Side-chain changes in a minibinder against GldH

The target is the gliding motility lipoprotein GldH from Bacteroidota, possibly one domain of it: MKRVLPFFALLLLFSCNKNEIFRETLKDFPENRWKTADAQTITIIIEEDIASADINLQFSHVLDPQYTVVPLVVELTSPDGKKEMLYPYLYLKDAENKSLSDCAGDVCDLIIPIKEHVKLAKGNYKLVVKNKFEGPYLPNVLALSVSVAKSK

The starting design is a 91-residue minibinder: MDFAAEEARLSRMYREIMALIDEPETPEERAEGLRRAKAGLAAFEALYEELLRRARGDYEARKRLLLRYGNMYHNAKHRIKELRERVEEDQ

A model of the two together, with the target as the first chain:
């Protein structure tokens, strides 16, 4: 006897972007900690050439974290093996100390662009993300998601 | 508040800066690319800061500017630093 909640149906309930062609969420953060030594790796699967796409990173965290900015290092490897290094910042608060995340109760989401209006070839892209937080781990982490959508 | 034309300019300037960094193949081309990329980034920063001033009091506009173009700025600055180091190694 199998009780299977279709994981597919749940994913459809969370999709609000008609141009979204890929999404992957990493949730394995024991004790809500993302160790600075632990790289997060996502394989982005592109089923056909895309003339213009946007790659975004979504950082999910617990309300009121005790940090205002987190430097990231991102390595994007194309299907042909070419590598690009990106140095985005997770800006949690602005210069006036106002939160930049969208919160619902104790769960907050921050979305940052990684690449915009880029041509993507069919194939697999490897995205490797590390945090450069000062210390052995970044606290209050719930999830890290990558999305790819056709540009509007 | 909507800055569609100015944001399109920032995006074009960013792409031009990245091309100046990525397309050189010779030491001379890399040195010229470095000089032009630094000038381009200064112009990018000036426009970006102007938009932040014009968006004063508009939280959503300022959030969009910081998260999008602030990150473009930091990426370009890091890439220019890497190019500078490569130019130094060329000598």
């Amino acid at each position: 006897m199998k009780r299977v909640l279709p994981f597919f149906a749940l994913l459809l309930l969370f999709s609000c972007n008609k141009n979204e062609i890929f999404r992957e969420t990493l949730k394995d953060f024991p004790e809500n900690r993302w160790k600075t030594a632990d790289a997060q790796t996502i394989t982005i699967i592109i089923e056909e050439d895309i003339a213009s796409a946007d790659i975004n990173l979504q950082f999910s965290h617990v309300l009121d974290p005790q940090y205002t900015v987190v430097p990231l290092v991102v390595e994007l490897t194309s299907p042909d093996g070419k590598k690009e290094m990106l140095y985005p910042y997770l800006y949690l608060k602005d210069a006036e100390n106002k939160s930049l995340s969208d919160c619902a109760g104790d769960v907050c989401d921050l979305i940052i662009p990684i690449k915009e209006h880029v041509k993507l070839a069919k194939g697999n892209y490897k995205l490797v993300v590390k945090n450069k937080f000062e210390g052995p781990y970044l606290p209050n982490v719930l999830a890290l998601s990558v999305s790819v959508a056709k540009s509007k | 508040m909507d800055f569609a034309a100015e944001e399109a300019r920032l995006s074009r300037m960013y792409r031009e800066i990245m091309a100046l960094i990525d397309e050189p193949e010779t030491p001379e081309e890399r040195a010229e690319g470095l000089r032009r990329a630094k000038a381009g980034l200064a112009a990018f920063e000036a426009l970006y800061e102007e938009l932040l001033r014009r968006a004063r009091g508009d939280y959503e506009a300022r959030k969009r500017l910081l998260l999008r173009y602030g990150n473009m700025y930091h990426n370009a600055k890091h890439r220019i630093k890497e190019l500078r180091e490569r130019v130094e190694e060329d000598q």

The site is a patch of GldH strands and loops between Glu84 and Glu116, mixing tyrosines and aliphatic residues with several acidic side chains. The binder lays its third helix across it. All structures and outcomes here are computed, and none has been confirmed by experiment. Each mutant is built on the running best and compared with it.

Checked in silico, L67W with R68Y looks like a large downgrade. In the starting binder, Leu67 rests against target Tyr91 and Leu110, and Arg68 forms a salt bridge with target Glu116. The mutant cannot be placed reliably on GldH. Crowding by the larger rings is a possible cause, and the starting design stays.

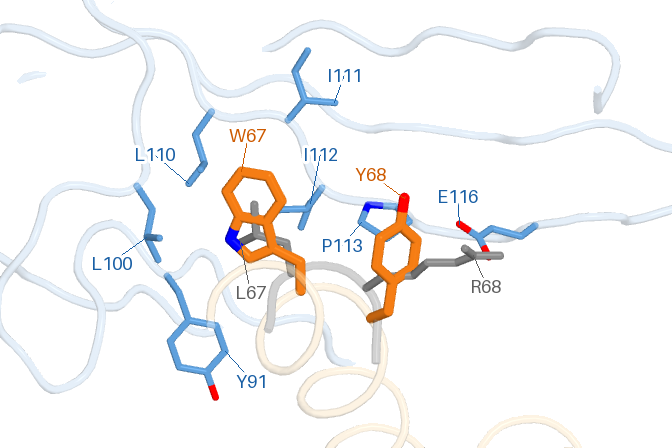
L67W and R68Y near target Tyr91, Leu110 and Glu116, with old side chains gray, new ones orange and target residues blue. The close-ups each come from a single predicted structure, whose polar contacts are dashed; the text follows the consensus of the predictions, so the two can differ.

The predicted effect of E82D on binding, judged against the running best, is an improvement. Binder Glu82 lies against target Tyr87 and hydrogen-bonds to it. Aspartate keeps the bond without the packing. The contacts do not explain the gain, though a shorter side chain may cost less to hold still. E82D is carried forward.

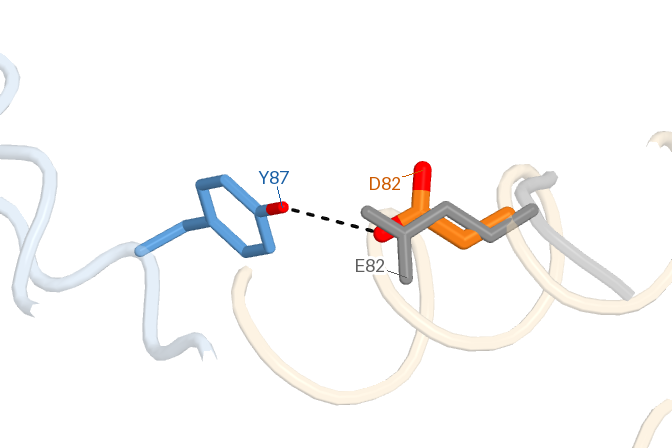
E82D beside target Tyr87.

With Y59N and K63M, modelled binding drops sharply. Binder Tyr59 covers the target loop from Lys98 to Leu100 and hydrogen-bonds to the backbone of Ser99. Binder Lys63 bonds to the backbone of target Leu100 and pairs with Asp102. No dependable complex emerges, perhaps because asparagine lacks the ring's reach and methionine cannot replace lysine's polar contacts. Both changes are dropped.

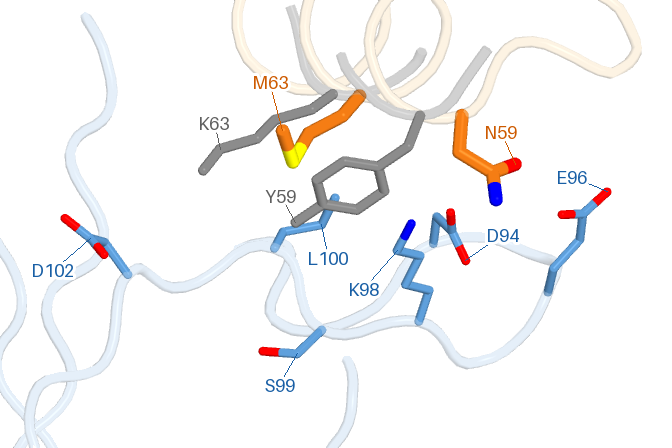
Y59N and K63M near target Lys98, Ser99, Leu100 and Asp102.

The mutant carrying R62H and R79I is predicted to be a weaker binder than the running best. Binder Arg62 only grazes the target, and histidine makes no lasting contact. Binder Ile79 still touches target Tyr87 but loses arginine's salt bridge to Glu84 and its bond to the Met85 backbone. Binder Asp82 also loses its bond to target Tyr87. These losses may outweigh a new salt bridge between binder Asp22 and target Lys82. Neither change is kept.

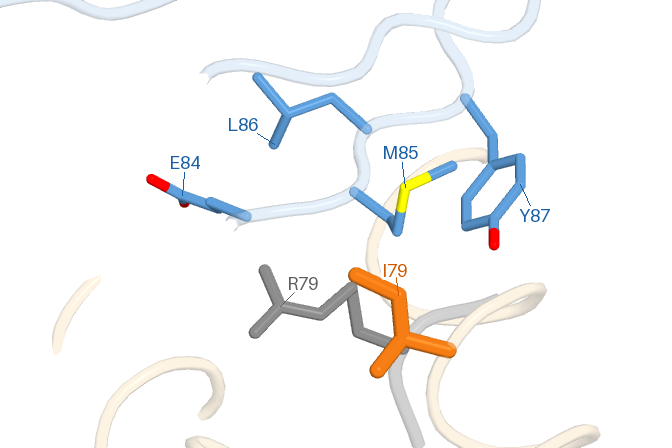
R79I near target Glu84, Met85 and Tyr87.

For this binder, L66M with L67Y is expected to hinder binding severely. Binder Leu66 sits against target Tyr91 and Asp94, and Leu67 against target Leu100 and Leu110. The mutant has no clear binding position and is set aside. Compact leucines may fit this largely nonpolar patch better than a longer chain or a hydroxyl-bearing ring.

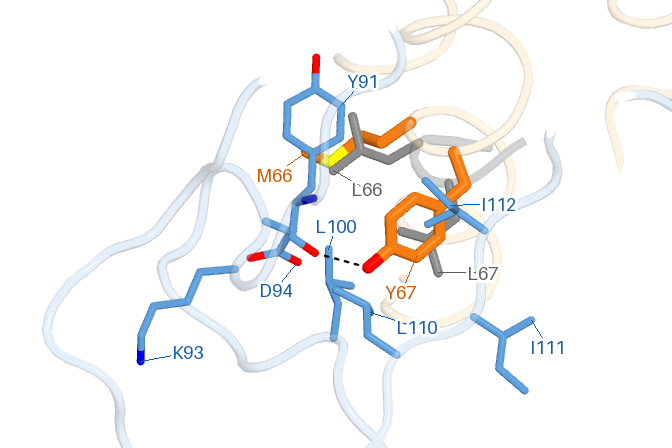
L66M and L67Y near target Tyr91, Asp94, Leu100 and Leu110.

Against the running best, G70E with N71D likely loses heavily on predicted binding. Binder Gly70 just brushes target Tyr91, while Asn71 lies against target Tyr89 and bonds to its backbone. The mutant's placement is uncertain, and it is discarded. There may be little room at position 70, and two carboxylates would be costly to bury.

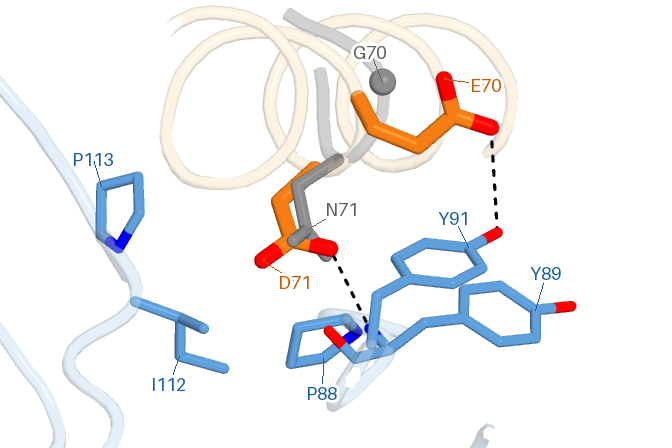
G70E and N71D near target Pro88, Tyr89 and Tyr91.

In silico, H74W with R79L looks like a downgrade. Binder His74 touches target Tyr87 and Tyr89 and bonds to the latter; tryptophan touches Tyr89 and Tyr91 and bonds to Tyr91. Binder Leu79, like isoleucine earlier, keeps contact with target Tyr87 but forfeits Glu84 and Met85. That repeated loss is a plausible cause, although tryptophan may contribute. The running best stands.

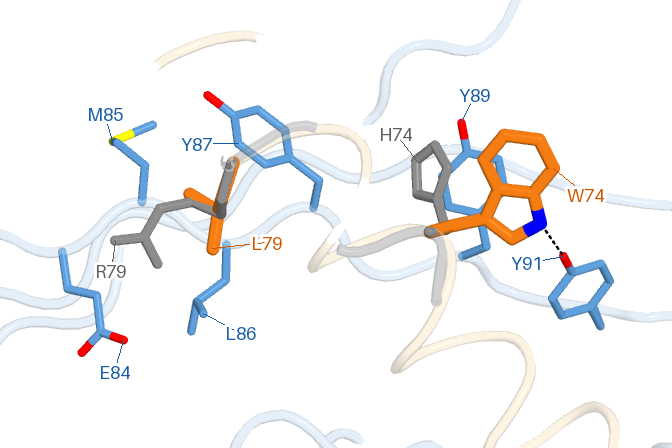
H74W and R79L near target Glu84, Tyr87, Tyr89 and Tyr91.

The computed effect of K38E with N71F on binding is a large improvement. Binder position 38, on the second helix, has no lasting target contact before or after. Binder Phe71 gives up asparagine's backbone bond to target Tyr89 and settles against Pro88 and Ile114. Binder Leu67 also gains target Ile112, and the backbone of Gly57 bonds to target Glu96. Burying a ring on nonpolar surface could explain the gain, but neither change is tested alone. Both are carried forward.

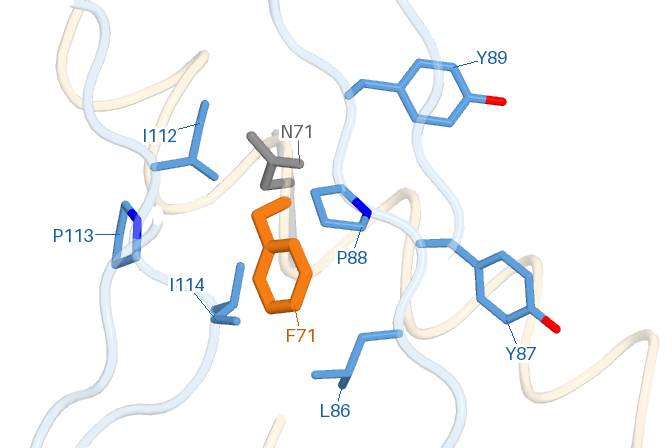
N71F near target Pro88, Tyr89, Ile112 and Ile114.

With H74N and R79A, binding falls steeply in the model. Binder Asn74 preserves histidine's current hydrogen bond to target Tyr91 and its contact with Tyr89, but no longer packs against Tyr91. Binder Ala79 loses target Glu84 and Tyr87 altogether. The smaller side chains seem to leave too much of the site uncovered, and neither is kept.

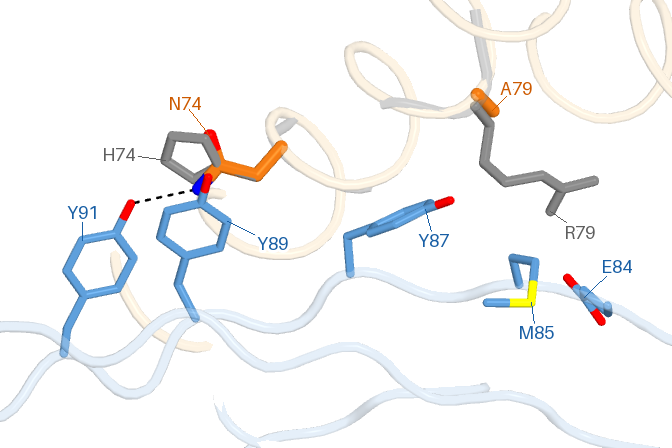
H74N and R79A near target Glu84, Tyr87, Tyr89 and Tyr91.

The mutant with L66R and D82E is predicted to bind far more weakly than the running best. Binder Leu66 now meets target Asp94 and Leu100, and Asp82 bonds to target Tyr87. The mutant yields no trustworthy complex and is dropped. D82E undoes an earlier gain, and arginine may be too long and polar for the leucine's place, despite the nearby acid.

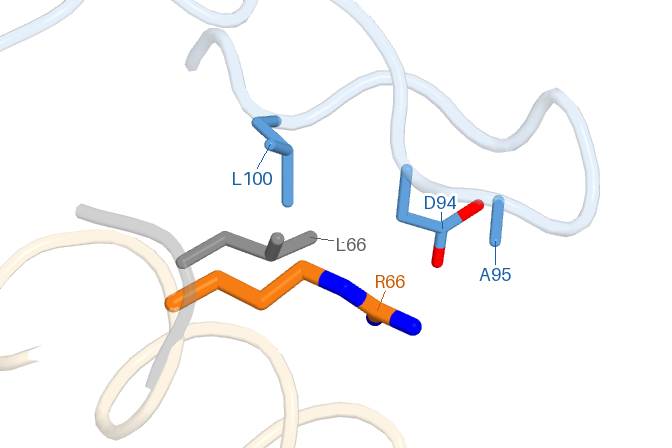
L66R near target Asp94, Ala95 and Leu100.

For this binder, R62E with R79K is about neutral for predicted binding. Binder Lys79 keeps the salt bridge to target Glu84 and bonds to the Met85 backbone, suggesting that a long, positive side chain is what counts there. Binder Glu62 turns a glancing contact into packing against target Asp94, with like charges close by at Asp94 and Glu96, yet there is no clear net cost. The running best is unchanged.

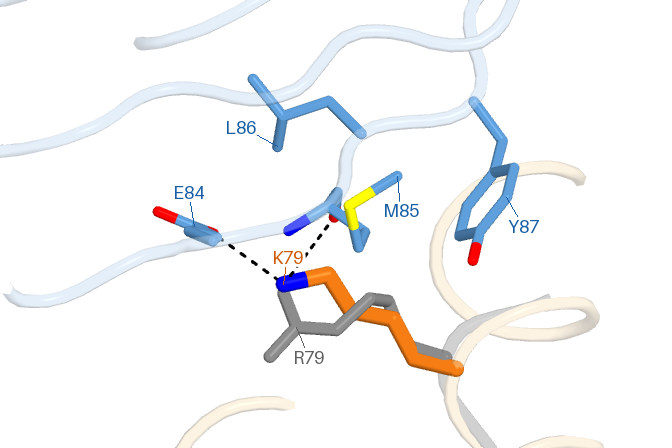
R79K near target Glu84, Met85 and Tyr87.

Against the running best, L41F with K81A likely wins on modelled binding. Neither binder position holds a target contact before or after. Elsewhere, binder Phe71 and Asp82 both gain packing against target Tyr87. A shift in how the helices sit together is conceivable, but direct contacts do not explain the result. Both changes are carried forward.

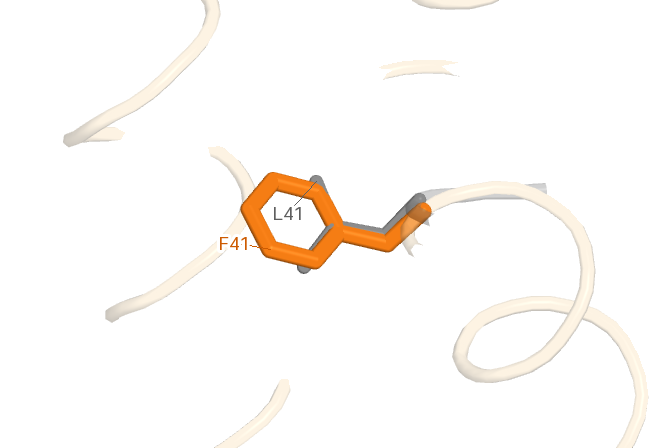
L41F in the binder, with no target residue close enough to draw.

Checked in silico, L67R with R68D looks like a major downgrade. Binder Leu67 nestles against target Leu110 and Ile112, while Arg68 lies along target Pro113 and pairs with Glu116. The mutant finds no convincing position and is discarded. It would presumably put a charge on nonpolar surface and an acid beside another acid.

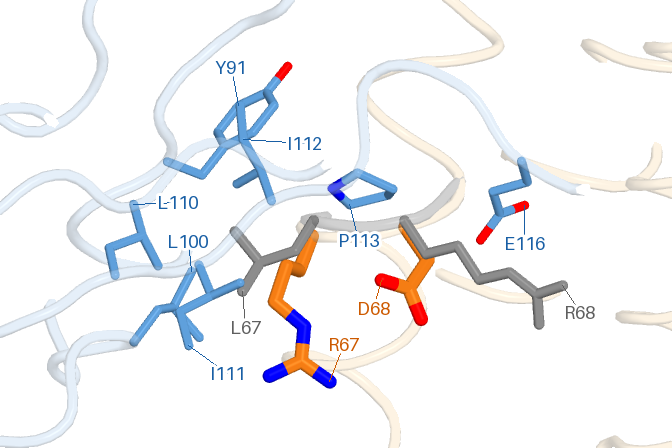
L67R and R68D near target Leu110, Ile112, Pro113 and Glu116.

The predicted effect of H74R with N75A on binding is a large reduction. Binder His74 engages target Tyr89 and Tyr91, and Asn75 touches target Leu86 and bonds to the Tyr87 backbone. Alanine cannot make that bond, and arginine may fit the tyrosines poorly. The resulting complex is too uncertain to read, and neither change is kept.

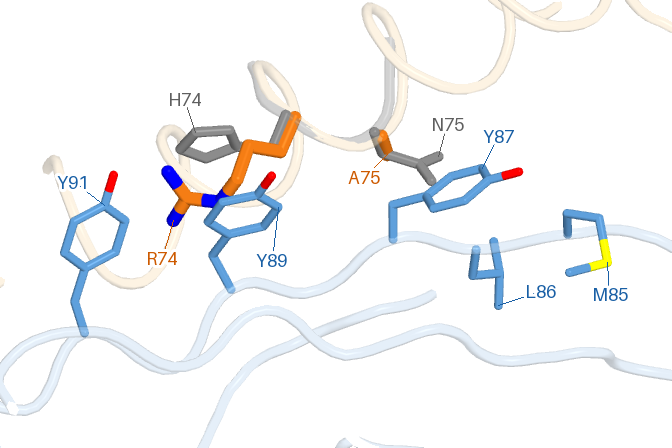
H74R and N75A laid onto the earlier design's pose, near target Leu86, Tyr87, Tyr89 and Tyr91.

With R56K and R68Y, modelled binding holds roughly steady. Binder position 56, in a loop, only skims target Glu96 with either side chain. Binder Tyr68 covers target Pro113 and Glu116 as arginine does, replacing the salt bridge with a hydrogen bond. The running best stays.

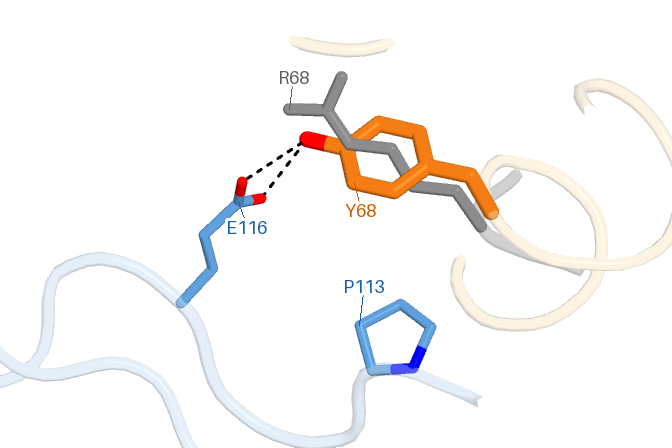
R68Y beside target Pro113 and Glu116.

The mutant with R68Y alone is much like the running best in predicted binding and is not adopted. Binder Tyr68 again lies against target Pro113 and hydrogen-bonds to Glu116, so a positive charge appears dispensable here. This points to L67W as the likelier problem in the first mutant, although the surrounding design has since changed.

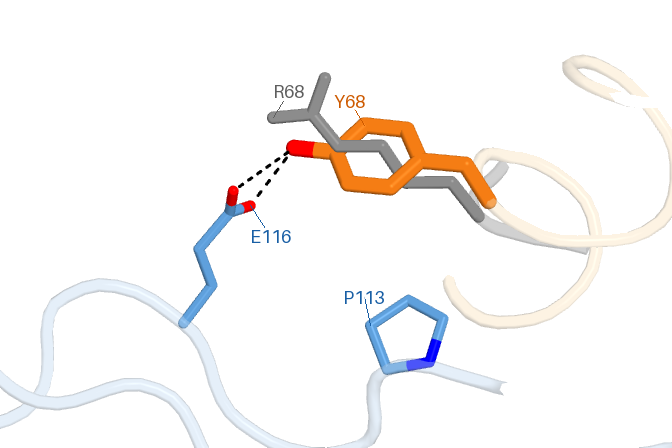
R68Y as a single change, beside target Pro113 and Glu116.

The best design overall carries K38E, L41F, N71F, K81A and E82D, has a confidently modelled interface and is predicted to bind far better than the start: MDFAAEEARLSRMYREIMALIDEPETPEERAEGLRRAEAGFAAFEALYEELLRRARGDYEARKRLLLRYGFMYHNAKHRIADLRERVEEDQ

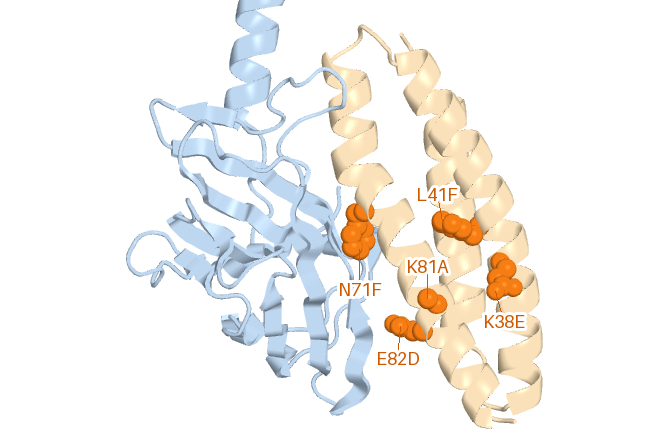
The final complex, with the target pale blue, the binder pale orange and side chains that differ from the start as orange spheres.

The predictions favor a third helix with a nonpolar center: Leu66 against target Tyr91 and Leu100, Leu67 against target Leu110 and Ile112, and Phe71 against target Tyr87, Pro88, Ile112 and Ile114. Polar contacts flank it. On one side, binder Tyr59 and Lys63 hold the target from Lys98 to Asp102. On the other, binder His74, Asn75 and His78 engage the target's tyrosines and nearby backbone. Binder position 79 prefers arginine or lysine facing target Glu84, and position 82 prefers aspartate to glutamate at target Tyr87. Binder position 68 accepts arginine or tyrosine, and positions 56 and 62 appear tolerant.

The predictions disfavor charge at binder positions 66, 67, 70 and 71, large rings at 67, nonpolar residues at 79, and removal of the polar contacts at 59, 63 and 75. No mutant replacing His74 fares well either. Most of these preferences come from paired changes, so each position's share remains an inference.